# A Nanobody on a Helix-Turn-Helix Regulator: Reading the Interface

The surface the binder covers has three kinds of ground. One is a greasy patch of aromatic and aliphatic side chains, one is an acidic stretch at the end of a helix, and one is a small loop leading into the next helix. The target is a DNA-binding transcriptional regulator of the XRE family from Bacillales, and the sequence shown may be one domain of it. The binder is a nanobody, which reaches its target mainly through three loops: CDR1, CDR2 and CDR3.

Everything here, structures and binding outcomes alike, is computed; nothing has been measured.

Target sequence: MRHWLIIARTEGEVSFTQEEIATKVNVKRQYYGMIEKGTRTPSVSLAKRIANILNFNWVIFFDSKGNNMLLSEADLHRKSEYKSDIS

Starting nanobody sequence: QVQLVESGGGLVQAGDSLRLACAASGITFSSYSMGWFRQAPGKEREYIARIIAFLGRTYYADSVKGRYTISRDNAKNTAYLQMNSLKPEDTANYYCAARRPSPDYYDLDHFDYWGQGTQVTVSS

A model of the two together, with the target as the first chain:
């Protein structure tokens, strides 16, 4: 369960349903729900779209801290170490 | 058993500052978003501020923006509300609240646990 993602969607300045986010990033609601549950990992392109809407650093999807641990604001804005994700 | 205990309330003069603390037990504090609310006599409870879990972002009601600061110390399981430039209309009972992460919660005012409150009285 990606609790940080659930919080980003439901507790920002504006709260979104899963369906609203899924529509904005052009995926089915069920697929977005699997991303929140942690049973699916989004593509880099999809991760960037979600992160742009919800205003966080997309790298959190691929950082082990982001899946199971509390993250500081500095950790969320740290530069990506993934150079291979450019494609 | 979840317990939220507010402290730091009291009687102050207009223009003074005051810091409230909310000590939490019985939860994994770092996973909970924290909020502060207040209720003046005869009025509905008013949202003041929240700090969300993991991301650490803060949000404020317009009535306190620029004067109040919410913060948290996860090592101490404690949330804080720094209140500056206090006015008589800030007089109220101040409540701390905690919200667990849930995919089903869309209401920004939804909080699962509440403290008993601490009174702040600002004299002119």
């Amino acid at each position: 369960m990606r609790h940080w993602l659930i919080i980003a969607r439901t507790e920002g300045e504006v709260s979104f349903t899963q369906e609203e986010i899924a529509t904005k990033v052009n995926v089915k609601r069920q697929y977005y729900g699997m991303i929140e549950k942690g049973t699916r990992t989004p593509s880099v392109s999809l991760a960037k779209r979600i992160a742009n809407i919800l205003n966080f650093n997309w790298v959190i999807f691929f950082d082990s801290k982001g899946n199971n641990m509390l993250l500081s604001e500095a950790d969320l804005h740290r530069k990506s170490e993934y150079k291979s994700d450019i494609s | 058993q979840v317990q939220l205990v507010e402290s730091g309330g009291g009687l102050v003069q207009a223009g003074d500052s005051l810091r409230l603390a909310c000590a939490a037990s019985g939860i994994t504090f770092s996973s909970y978003s924290m909020g502060w609310f207040r209720q003046a006599p005869g009025k509905e409870r008013e949202y003041i501020a929240r700090i969300i879990a993991f991301l650490g972002r803060t949000y404020y009601a317009d009535s306190v923006k620029g004067r109040y600061t919410i913060s948290r110390d996860n090592a101490k399981n404690t949330a804080y509300l720094q209140m500056n430039s206090l006015k008589p209309e800030d007089t109220a009972n101040y409540y701390c609240a905690a919200r667990r992460p849930s995919p089903d919660y869309y209401d920004l005012d939804h909080f699962d646990y509440w403290g008993q409150g601490t009174q702040v009285t600002v004299s002119s």

Residues are numbered sequentially along each chain, not by an antibody scheme. On the target, W4, I7, A8, F56 and I60 belong to the greasy patch, E11 to the acidic stretch, and S15, F16 and T17 to the loop. Each step changes the parent sequence, the best design so far, and a change is carried forward only if predicted binding improves.

## Three loops facing the target

Step 1. Does R50I + A53N + Y106H make this nanobody a weaker binder of the target? R50 and A53 sit in CDR2, Y106 in CDR3. The starting design has no reliable modelled placement, so what these residues touch is unknown.

Prediction: Yes, weaker, by a plain margin. The variant has no reliable placement either, so contacts cannot explain the drop. The parent sequence stays as it is.

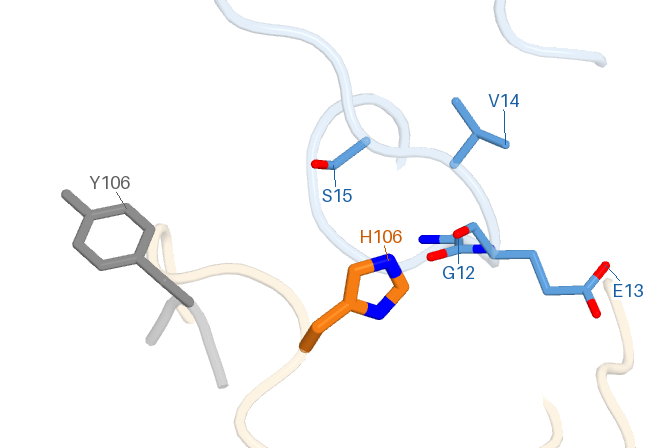
Y106H near target residues G12, E13, V14 and S15, with the old side chain in gray, the new one in orange, the target in blue, and the old binder laid onto the new pose. Here and below, any dashes link polar atoms that lie close in one sampled model; the text counts only contacts that most of the models share.

Step 2. Can I order S33R + A53Q + Y59G without worrying about losing binding? S33 is in CDR1; A53 and Y59 are in CDR2. Their contacts in the parent sequence are still unknown.

Prediction: No, binding likely drops, again plainly. With no dependable pose before or after, the cause stays open, and none of the three changes can be singled out. The parent sequence is kept.

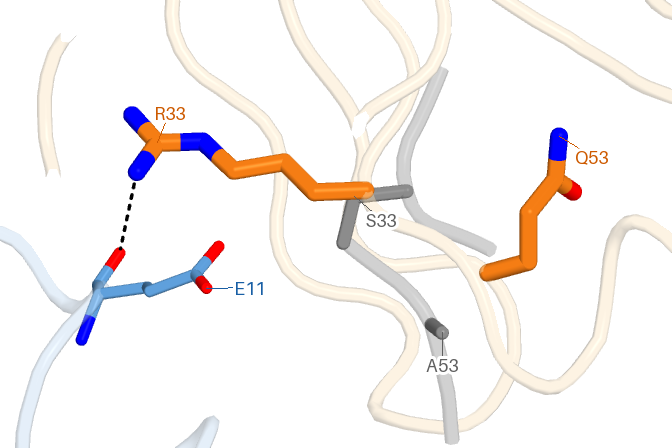
S33R and A53Q near target residue E11, with the old binder laid onto the new pose.

## The tip of CDR3

Step 3. Is binding impaired by Y105R + Y106R? These neighbours sit at the tip of CDR3, and the parent sequence gives no trustworthy view of what either tyrosine touches.

Prediction: Not at all; it's enhanced, and by a large margin. A confident pose now appears. R105 lies against the target's S15, F16 and T17 and forms a salt bridge with E20, while R106 only grazes S15. The likely reason is charge: an arginine can pair with the acidic E20, and a tyrosine cannot. The contacts point to R105, but the two changes are not separated. Both join the parent sequence.

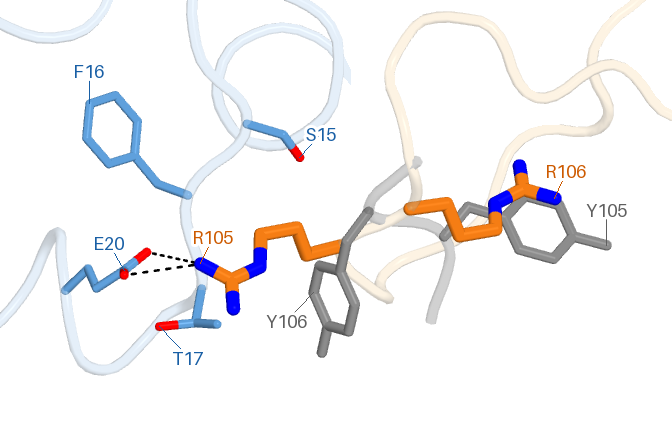
Y105R and Y106R near target residues S15, F16, T17 and E20, with the old binder laid onto the new pose.

## CDR1 and the acidic stretch

Step 4. Is the S33T variant predicted to strengthen or weaken binding to the target? In the parent sequence, S33 hydrogen-bonds to the target's E11.

Prediction: It weakens binding, by a large margin. The confident pose is lost. Threonine keeps the hydroxyl, so hydrogen-bonding ability alone does not explain this; the extra bulk may be what is poorly tolerated. S33 stays in the parent sequence.

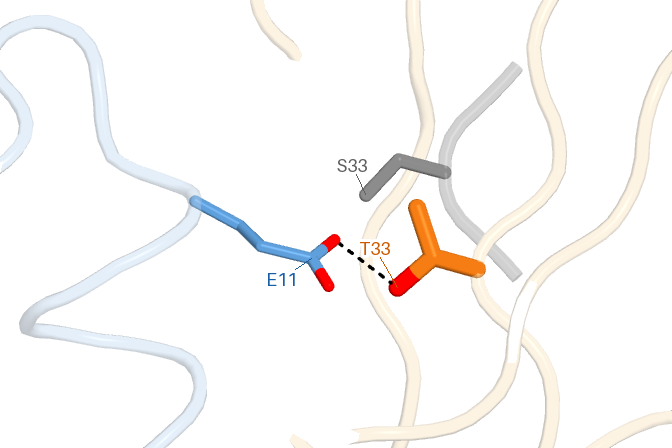
S33T near target residue E11.

Step 5. Does S33R make this nanobody a weaker binder of the target? The same serine, with its hydrogen bond to E11, now gives way to a long, positively charged side chain.

Prediction: Yes, far weaker. Again no reliable placement remains. Opposite charges should attract, so arginine beside E11 looks sensible on paper; its size is the likelier problem. The parent sequence does not change.

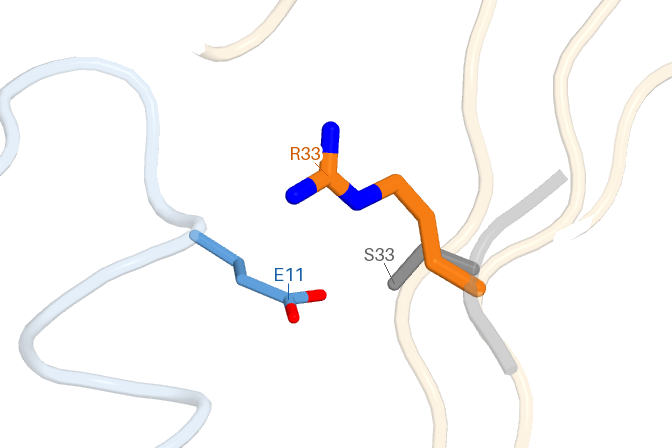
S33R near target residue E11.

## CDR2 and CDR3 together

Step 6. Can I order L55D + R105Y without worrying about losing binding? L55, in CDR2, packs against the target's A8. R105 covers S15, F16 and T17 and pairs with E20.

Prediction: No, binding likely drops, by a plain margin. The pose shifts. D55 finds no steady partner, and Y105 still rests on S15 and T17 but loses F16 and the salt bridge. Elsewhere F54 trades H3 for I60, P101 reaches I7 and P103 reaches I6. A likely reason is that tyrosine has no charge to offer E20, though L55D may contribute too. Neither change is kept.

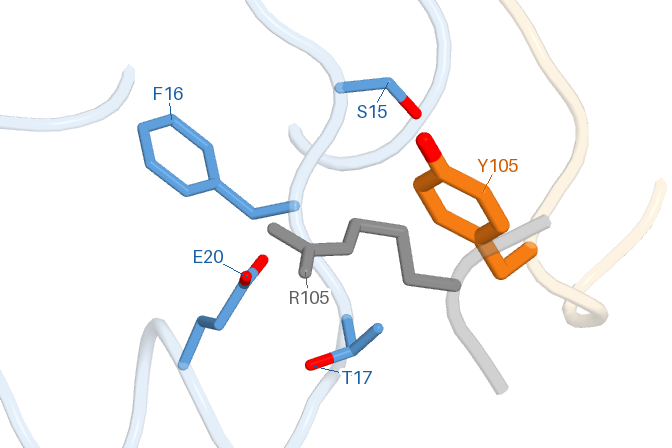
R105Y near target residues S15, F16, T17 and E20.

Step 7. Is binding impaired by R50K + G56S + P103I? The side chain of R50 hydrogen-bonds to the backbone of the target's E11 and G12. G56 lightly brushes H77, and P103, in CDR3, makes a hydrogen bond to R9 through its own backbone.

Prediction: Yes, badly impaired. No dependable pose survives. Lysine keeps the positive charge of R50, so loss of charge is not the explanation, and the three changes cannot be told apart. The parent sequence stands.

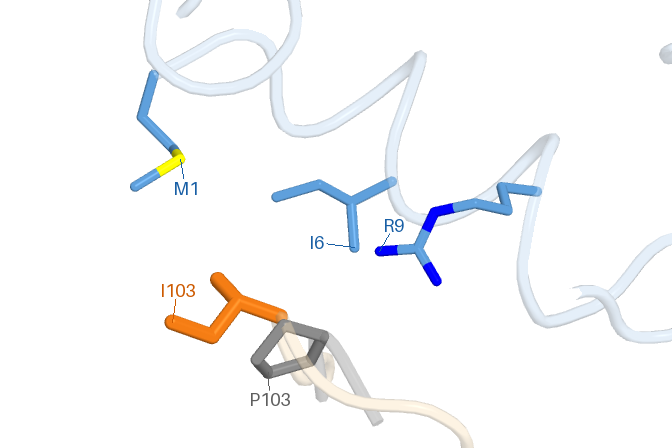
P103I near target residues M1, I6 and R9, with the variant laid onto the earlier design's pose.

## The far side of CDR2

Step 8. Is the Y59W variant predicted to strengthen or weaken binding to the target? Y59 packs against the target's G12 and E13, and its side chain hydrogen-bonds to the backbone of E13.

Prediction: It weakens binding, by a large margin. The modelled placement is no longer reliable. Tryptophan is aromatic too, but it is larger and lacks tyrosine's hydroxyl, so it probably cannot fill the same role. Y59 remains.

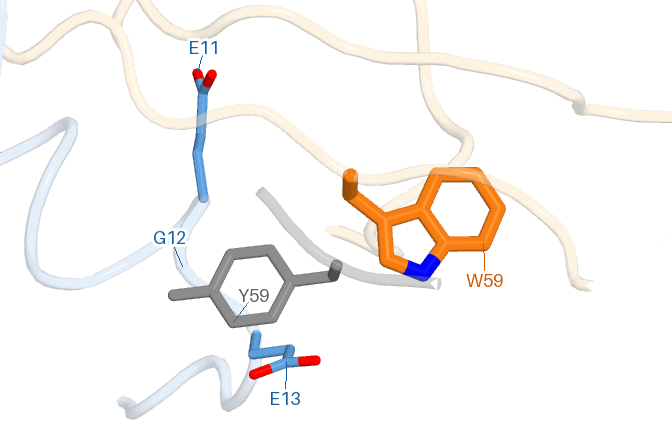
Y59W near target residues E11, G12 and E13.

Step 9. Does S33E + Y59L make this nanobody a weaker binder of the target? Here the hydrogen bond from S33 to E11 and the contacts of Y59 with G12 and E13 are both in play.

Prediction: Yes, far weaker. The confident pose disappears. E33 would place a negative charge near the negative E11, which likely repels it, while L59 has no polar group for a hydrogen bond. How much each contributes is unknown, and the parent sequence is unchanged.

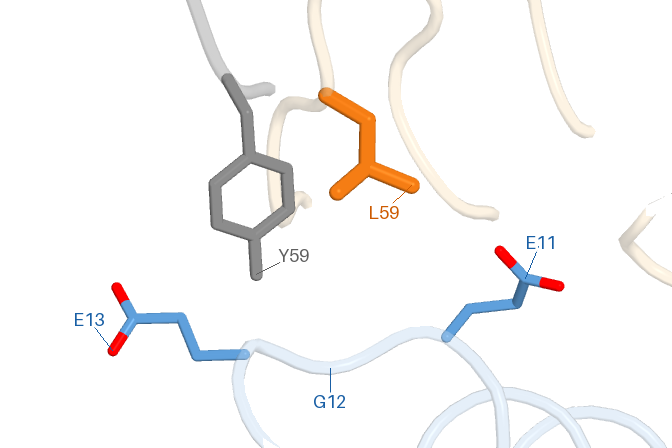
Y59L near target residues E11, G12 and E13.

Step 10. Can I order R57H without worrying about losing binding? R57 packs against the target's N55 and hydrogen-bonds to its backbone.

Prediction: Yes, binding should improve, by a plain margin. H57 keeps the hydrogen bond to the backbone of N55 but not the packing. Nearby, L55 moves from A8 to F56, and L108 gains V14. The smaller histidine seems able to hold the useful bond while its neighbours resettle, though the contacts only partly explain the gain. H57 joins the parent sequence.

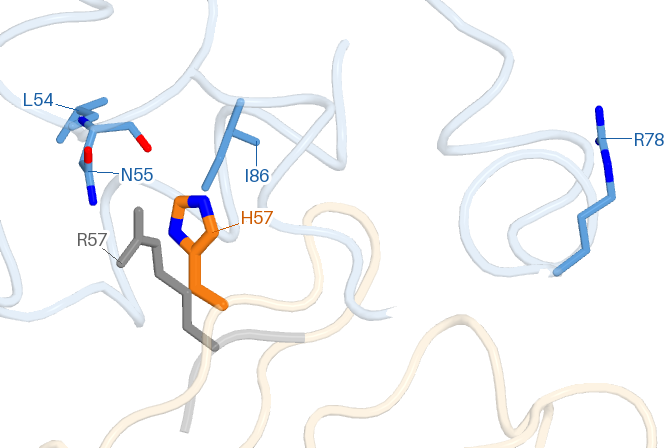
R57H near target residues L54, N55, R78 and I86.

## The CDR3 tip once more

Step 11. Is binding impaired by R105S + R106L? R105 packs on S15, F16 and T17 and pairs with E20; R106 touches T10 and S15 only lightly.

Prediction: Yes, severely. The pose shifts. S105 just grazes T10, while L106 packs on T10 and F16. P101 gains I7 and P103 gains I6, but L108 loses V14 and S15. Serine is short and uncharged, so it likely cannot replace what R105 did, even with a greasy neighbour at 106. Both arginines stay.

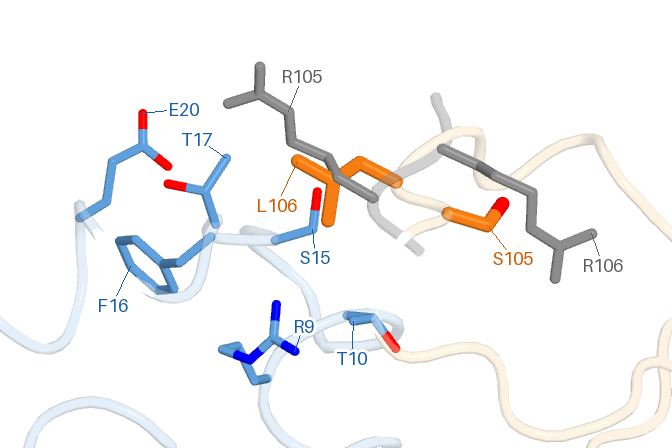
R105S and R106L near target residues R9, T10, S15, F16, T17 and E20.

## The crown of CDR2 and the greasy patch

Step 12. Is the L55E + L108E variant predicted to strengthen or weaken binding to the target? L55 packs on the target's F56, and L108, in CDR3, packs on E11, V14 and S15.

Prediction: It weakens binding, by a large margin. No trustworthy pose is left. Glutamate is charged where leucine was greasy, and at 108 it would also sit near the negative E11; either effect could be responsible. Both leucines are kept.

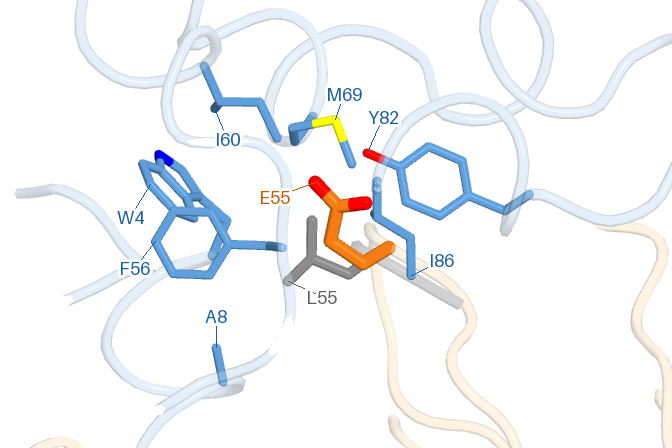
L55E near target residues W4, A8, F56, I60, M69, Y82 and I86, with the variant laid onto the earlier design's pose.

Step 13. Does A53P + L55F + R99H make this nanobody a weaker binder of the target? A53 only brushes I7, L55 packs on F56, and R99, in CDR3, forms a salt bridge with E11.

Prediction: No, a stronger one, by a plain margin. The pose shifts. P53 packs on I7. F55 covers W4, A8 and F56, and its backbone hydrogen-bonds to Y82. H99 merely skims E11. F54 gains I60 but leaves H3 and I7; I52 also leaves I7, while P101 now meets I7 and E11. The larger, aromatic F55 likely suits the greasy patch better than leucine, but the three changes share the credit. All enter the parent sequence.

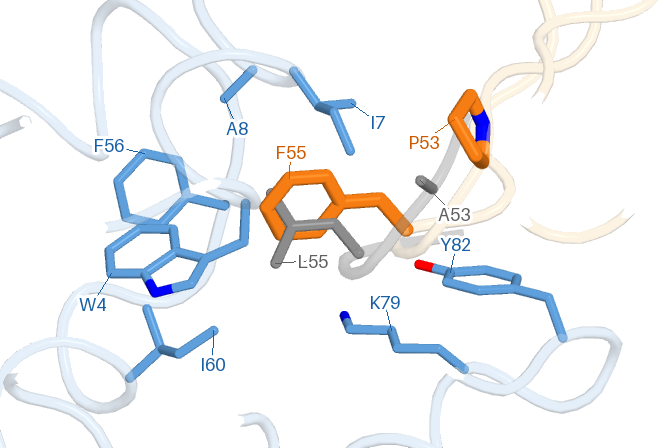
L55F and A53P near target residues W4, I7, A8, F56, I60, K79 and Y82.

Step 14. Can I order R50Y + F54P + L108V without worrying about losing binding? R50 hydrogen-bonds to the backbone of E11 and G12. F54 packs on W4, I60, L71, L76 and Y82, with a further hydrogen bond from its backbone to Y82. L108 packs on E11, V14 and S15.

Prediction: No, binding likely drops sharply. The reliable pose is gone. Proline is much smaller than phenylalanine and has no aromatic ring, so it likely leaves the greasy patch poorly covered, but the other two changes may matter as well. The parent sequence holds.

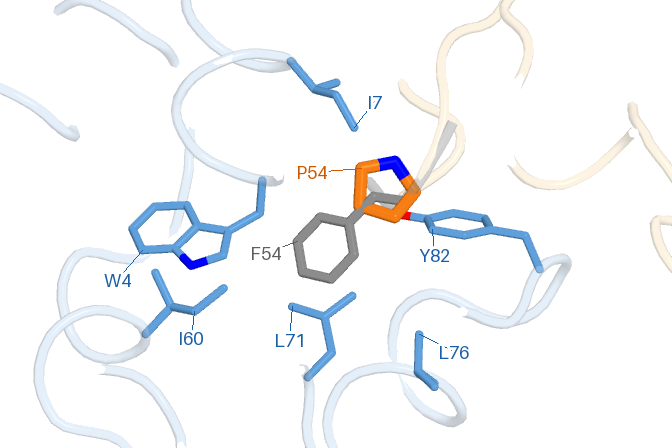
F54P near target residues W4, I7, I60, L71, L76 and Y82, with the variant laid onto the earlier design's pose.

## Across CDR3 and CDR2

Step 15. Is binding impaired by R105D? In the current pose, R105 packs on S15, F16 and T17.

Prediction: Yes, strongly impaired. D105 only skims T10 and S15. H99 gains a hydrogen bond to E11 and P103 packs on I6, but R106 loses its packing and salt bridge with E11. A short, negative side chain is likely a poor match for a surface that already carries E11 and E20. This change stands alone, so the predicted loss belongs to it. R105 is retained.

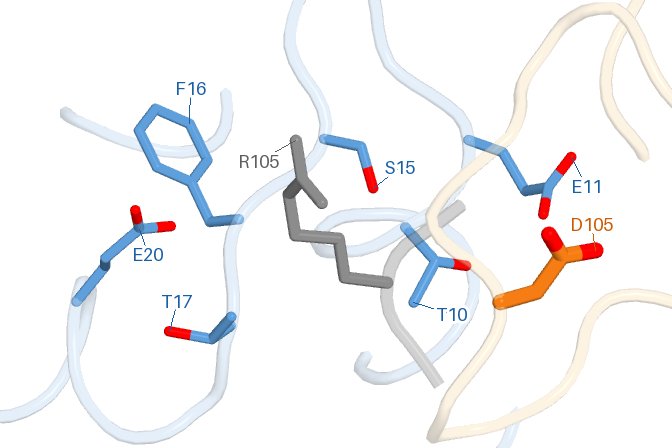
R105D near target residues T10, E11, S15, F16, T17 and E20.

Step 16. Is the S33T + F55Y + G56L variant predicted to strengthen or weaken binding to the target? S33 hydrogen-bonds to E11; F55 packs on W4, A8 and F56, with a backbone hydrogen bond to Y82; G56 barely meets Y82.

Prediction: It weakens binding, by a large margin. Yet T33 keeps its bond to E11, and Y55 packs on W4, I7, A8 and F56 while its side chain hydrogen-bonds to the backbone of W4. L56 finds no steady contact. H99 packs on and hydrogen-bonds to E11, and P103 reaches I6, but R106 again loses E11. That lost charge pairing may matter; otherwise the contacts do not account for so large a drop. The parent sequence remains.

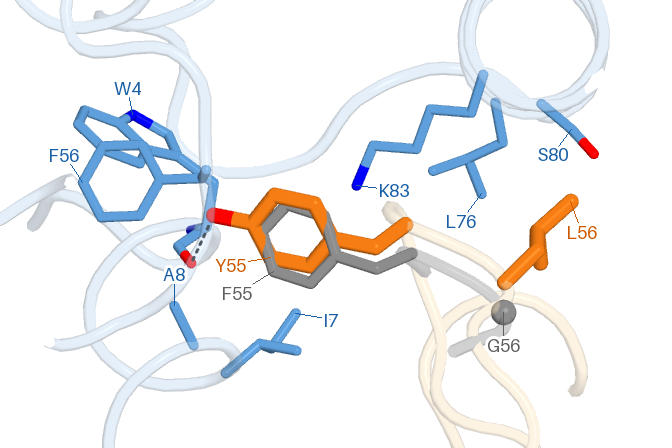
F55Y and G56L near target residues W4, I7, A8, F56, L76, S80 and K83.

Step 17. Does R50G + H57Y + R105S make this nanobody a weaker binder of the target? R50 hydrogen-bonds to the backbone of E11 and G12, H57 packs on N55, and R105 packs on S15, F16 and T17.

Prediction: Yes, far weaker. No confident placement remains. Glycine has no side chain to reach E11 and G12, and serine is too short to stand in for arginine; the share of each, and of H57Y, is unresolved. None of the changes is carried forward.

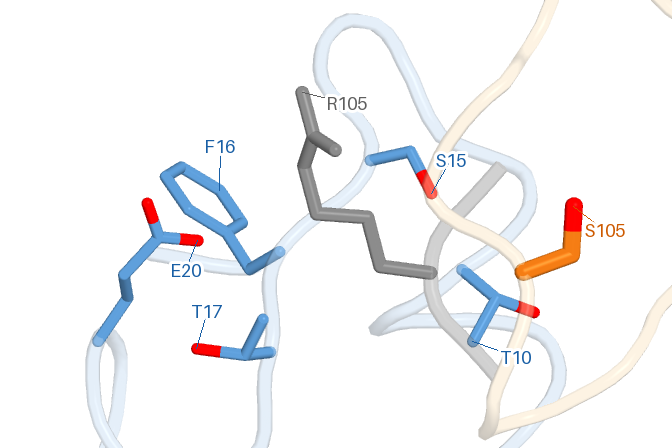
R105S near target residues T10, S15, F16, T17 and E20, with the variant laid onto the earlier design's pose.

## What this target wants from a binder

The overall best is the parent sequence from step 13, predicted to bind far better than the start. It carries A53P, L55F, R57H, R99H, Y105R and Y106R.

Final nanobody sequence: QVQLVESGGGLVQAGDSLRLACAASGITFSSYSMGWFRQAPGKEREYIARIIPFFGHTYYADSVKGRYTISRDNAKNTAYLQMNSLKPEDTANYYCAAHRPSPDRRDLDHFDYWGQGTQVTVSS

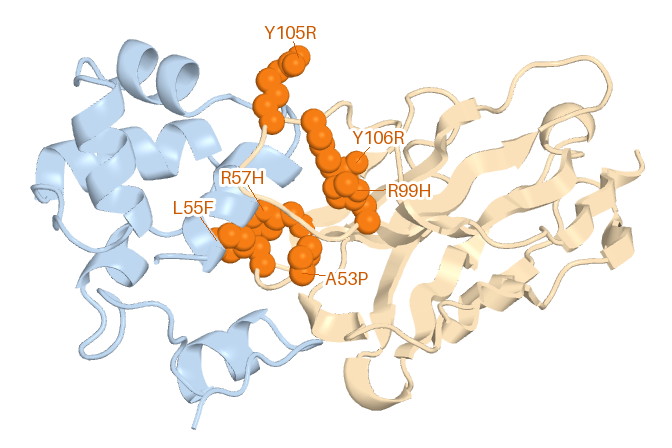
The whole final complex, with the target in pale blue, the binder in pale orange, and the side chains that differ from the start as orange spheres.

The predictions favor large, greasy side chains at the crown of CDR2. F54 and F55 cover the patch around W4, A8, F56 and I60, with P53 beside them on I7. Acidic residues at 55 go with weaker predicted binding, as does tyrosine, though always alongside other changes.

Near E11, the predictions favor a small serine at 33: threonine and arginine each fail there on their own. They also favor R50, which reaches the backbone of E11 and G12. Isoleucine, lysine, tyrosine and glycine at 50 all accompany losses, but never alone. Y59 looks hard to replace, since even tryptophan by itself costs a great deal. At 57, histidine is preferred to arginine.

In CDR3, a long, positive side chain at 105 suits the S15 to T17 loop. Aspartate there is harmful on its own, and tyrosine or serine does poorly in combination. R106 offers a salt bridge to E11 in the final pose, and L108 adds greasy packing on V14. P103 contributes through its backbone, and its one replacement, isoleucine, was tried only with other changes.

What to avoid, by these predictions, is negative charge facing E11 and E20, charge in the greasy patch, and extra bulk at position 33. Whether the final design really binds remains unknown until someone tests it.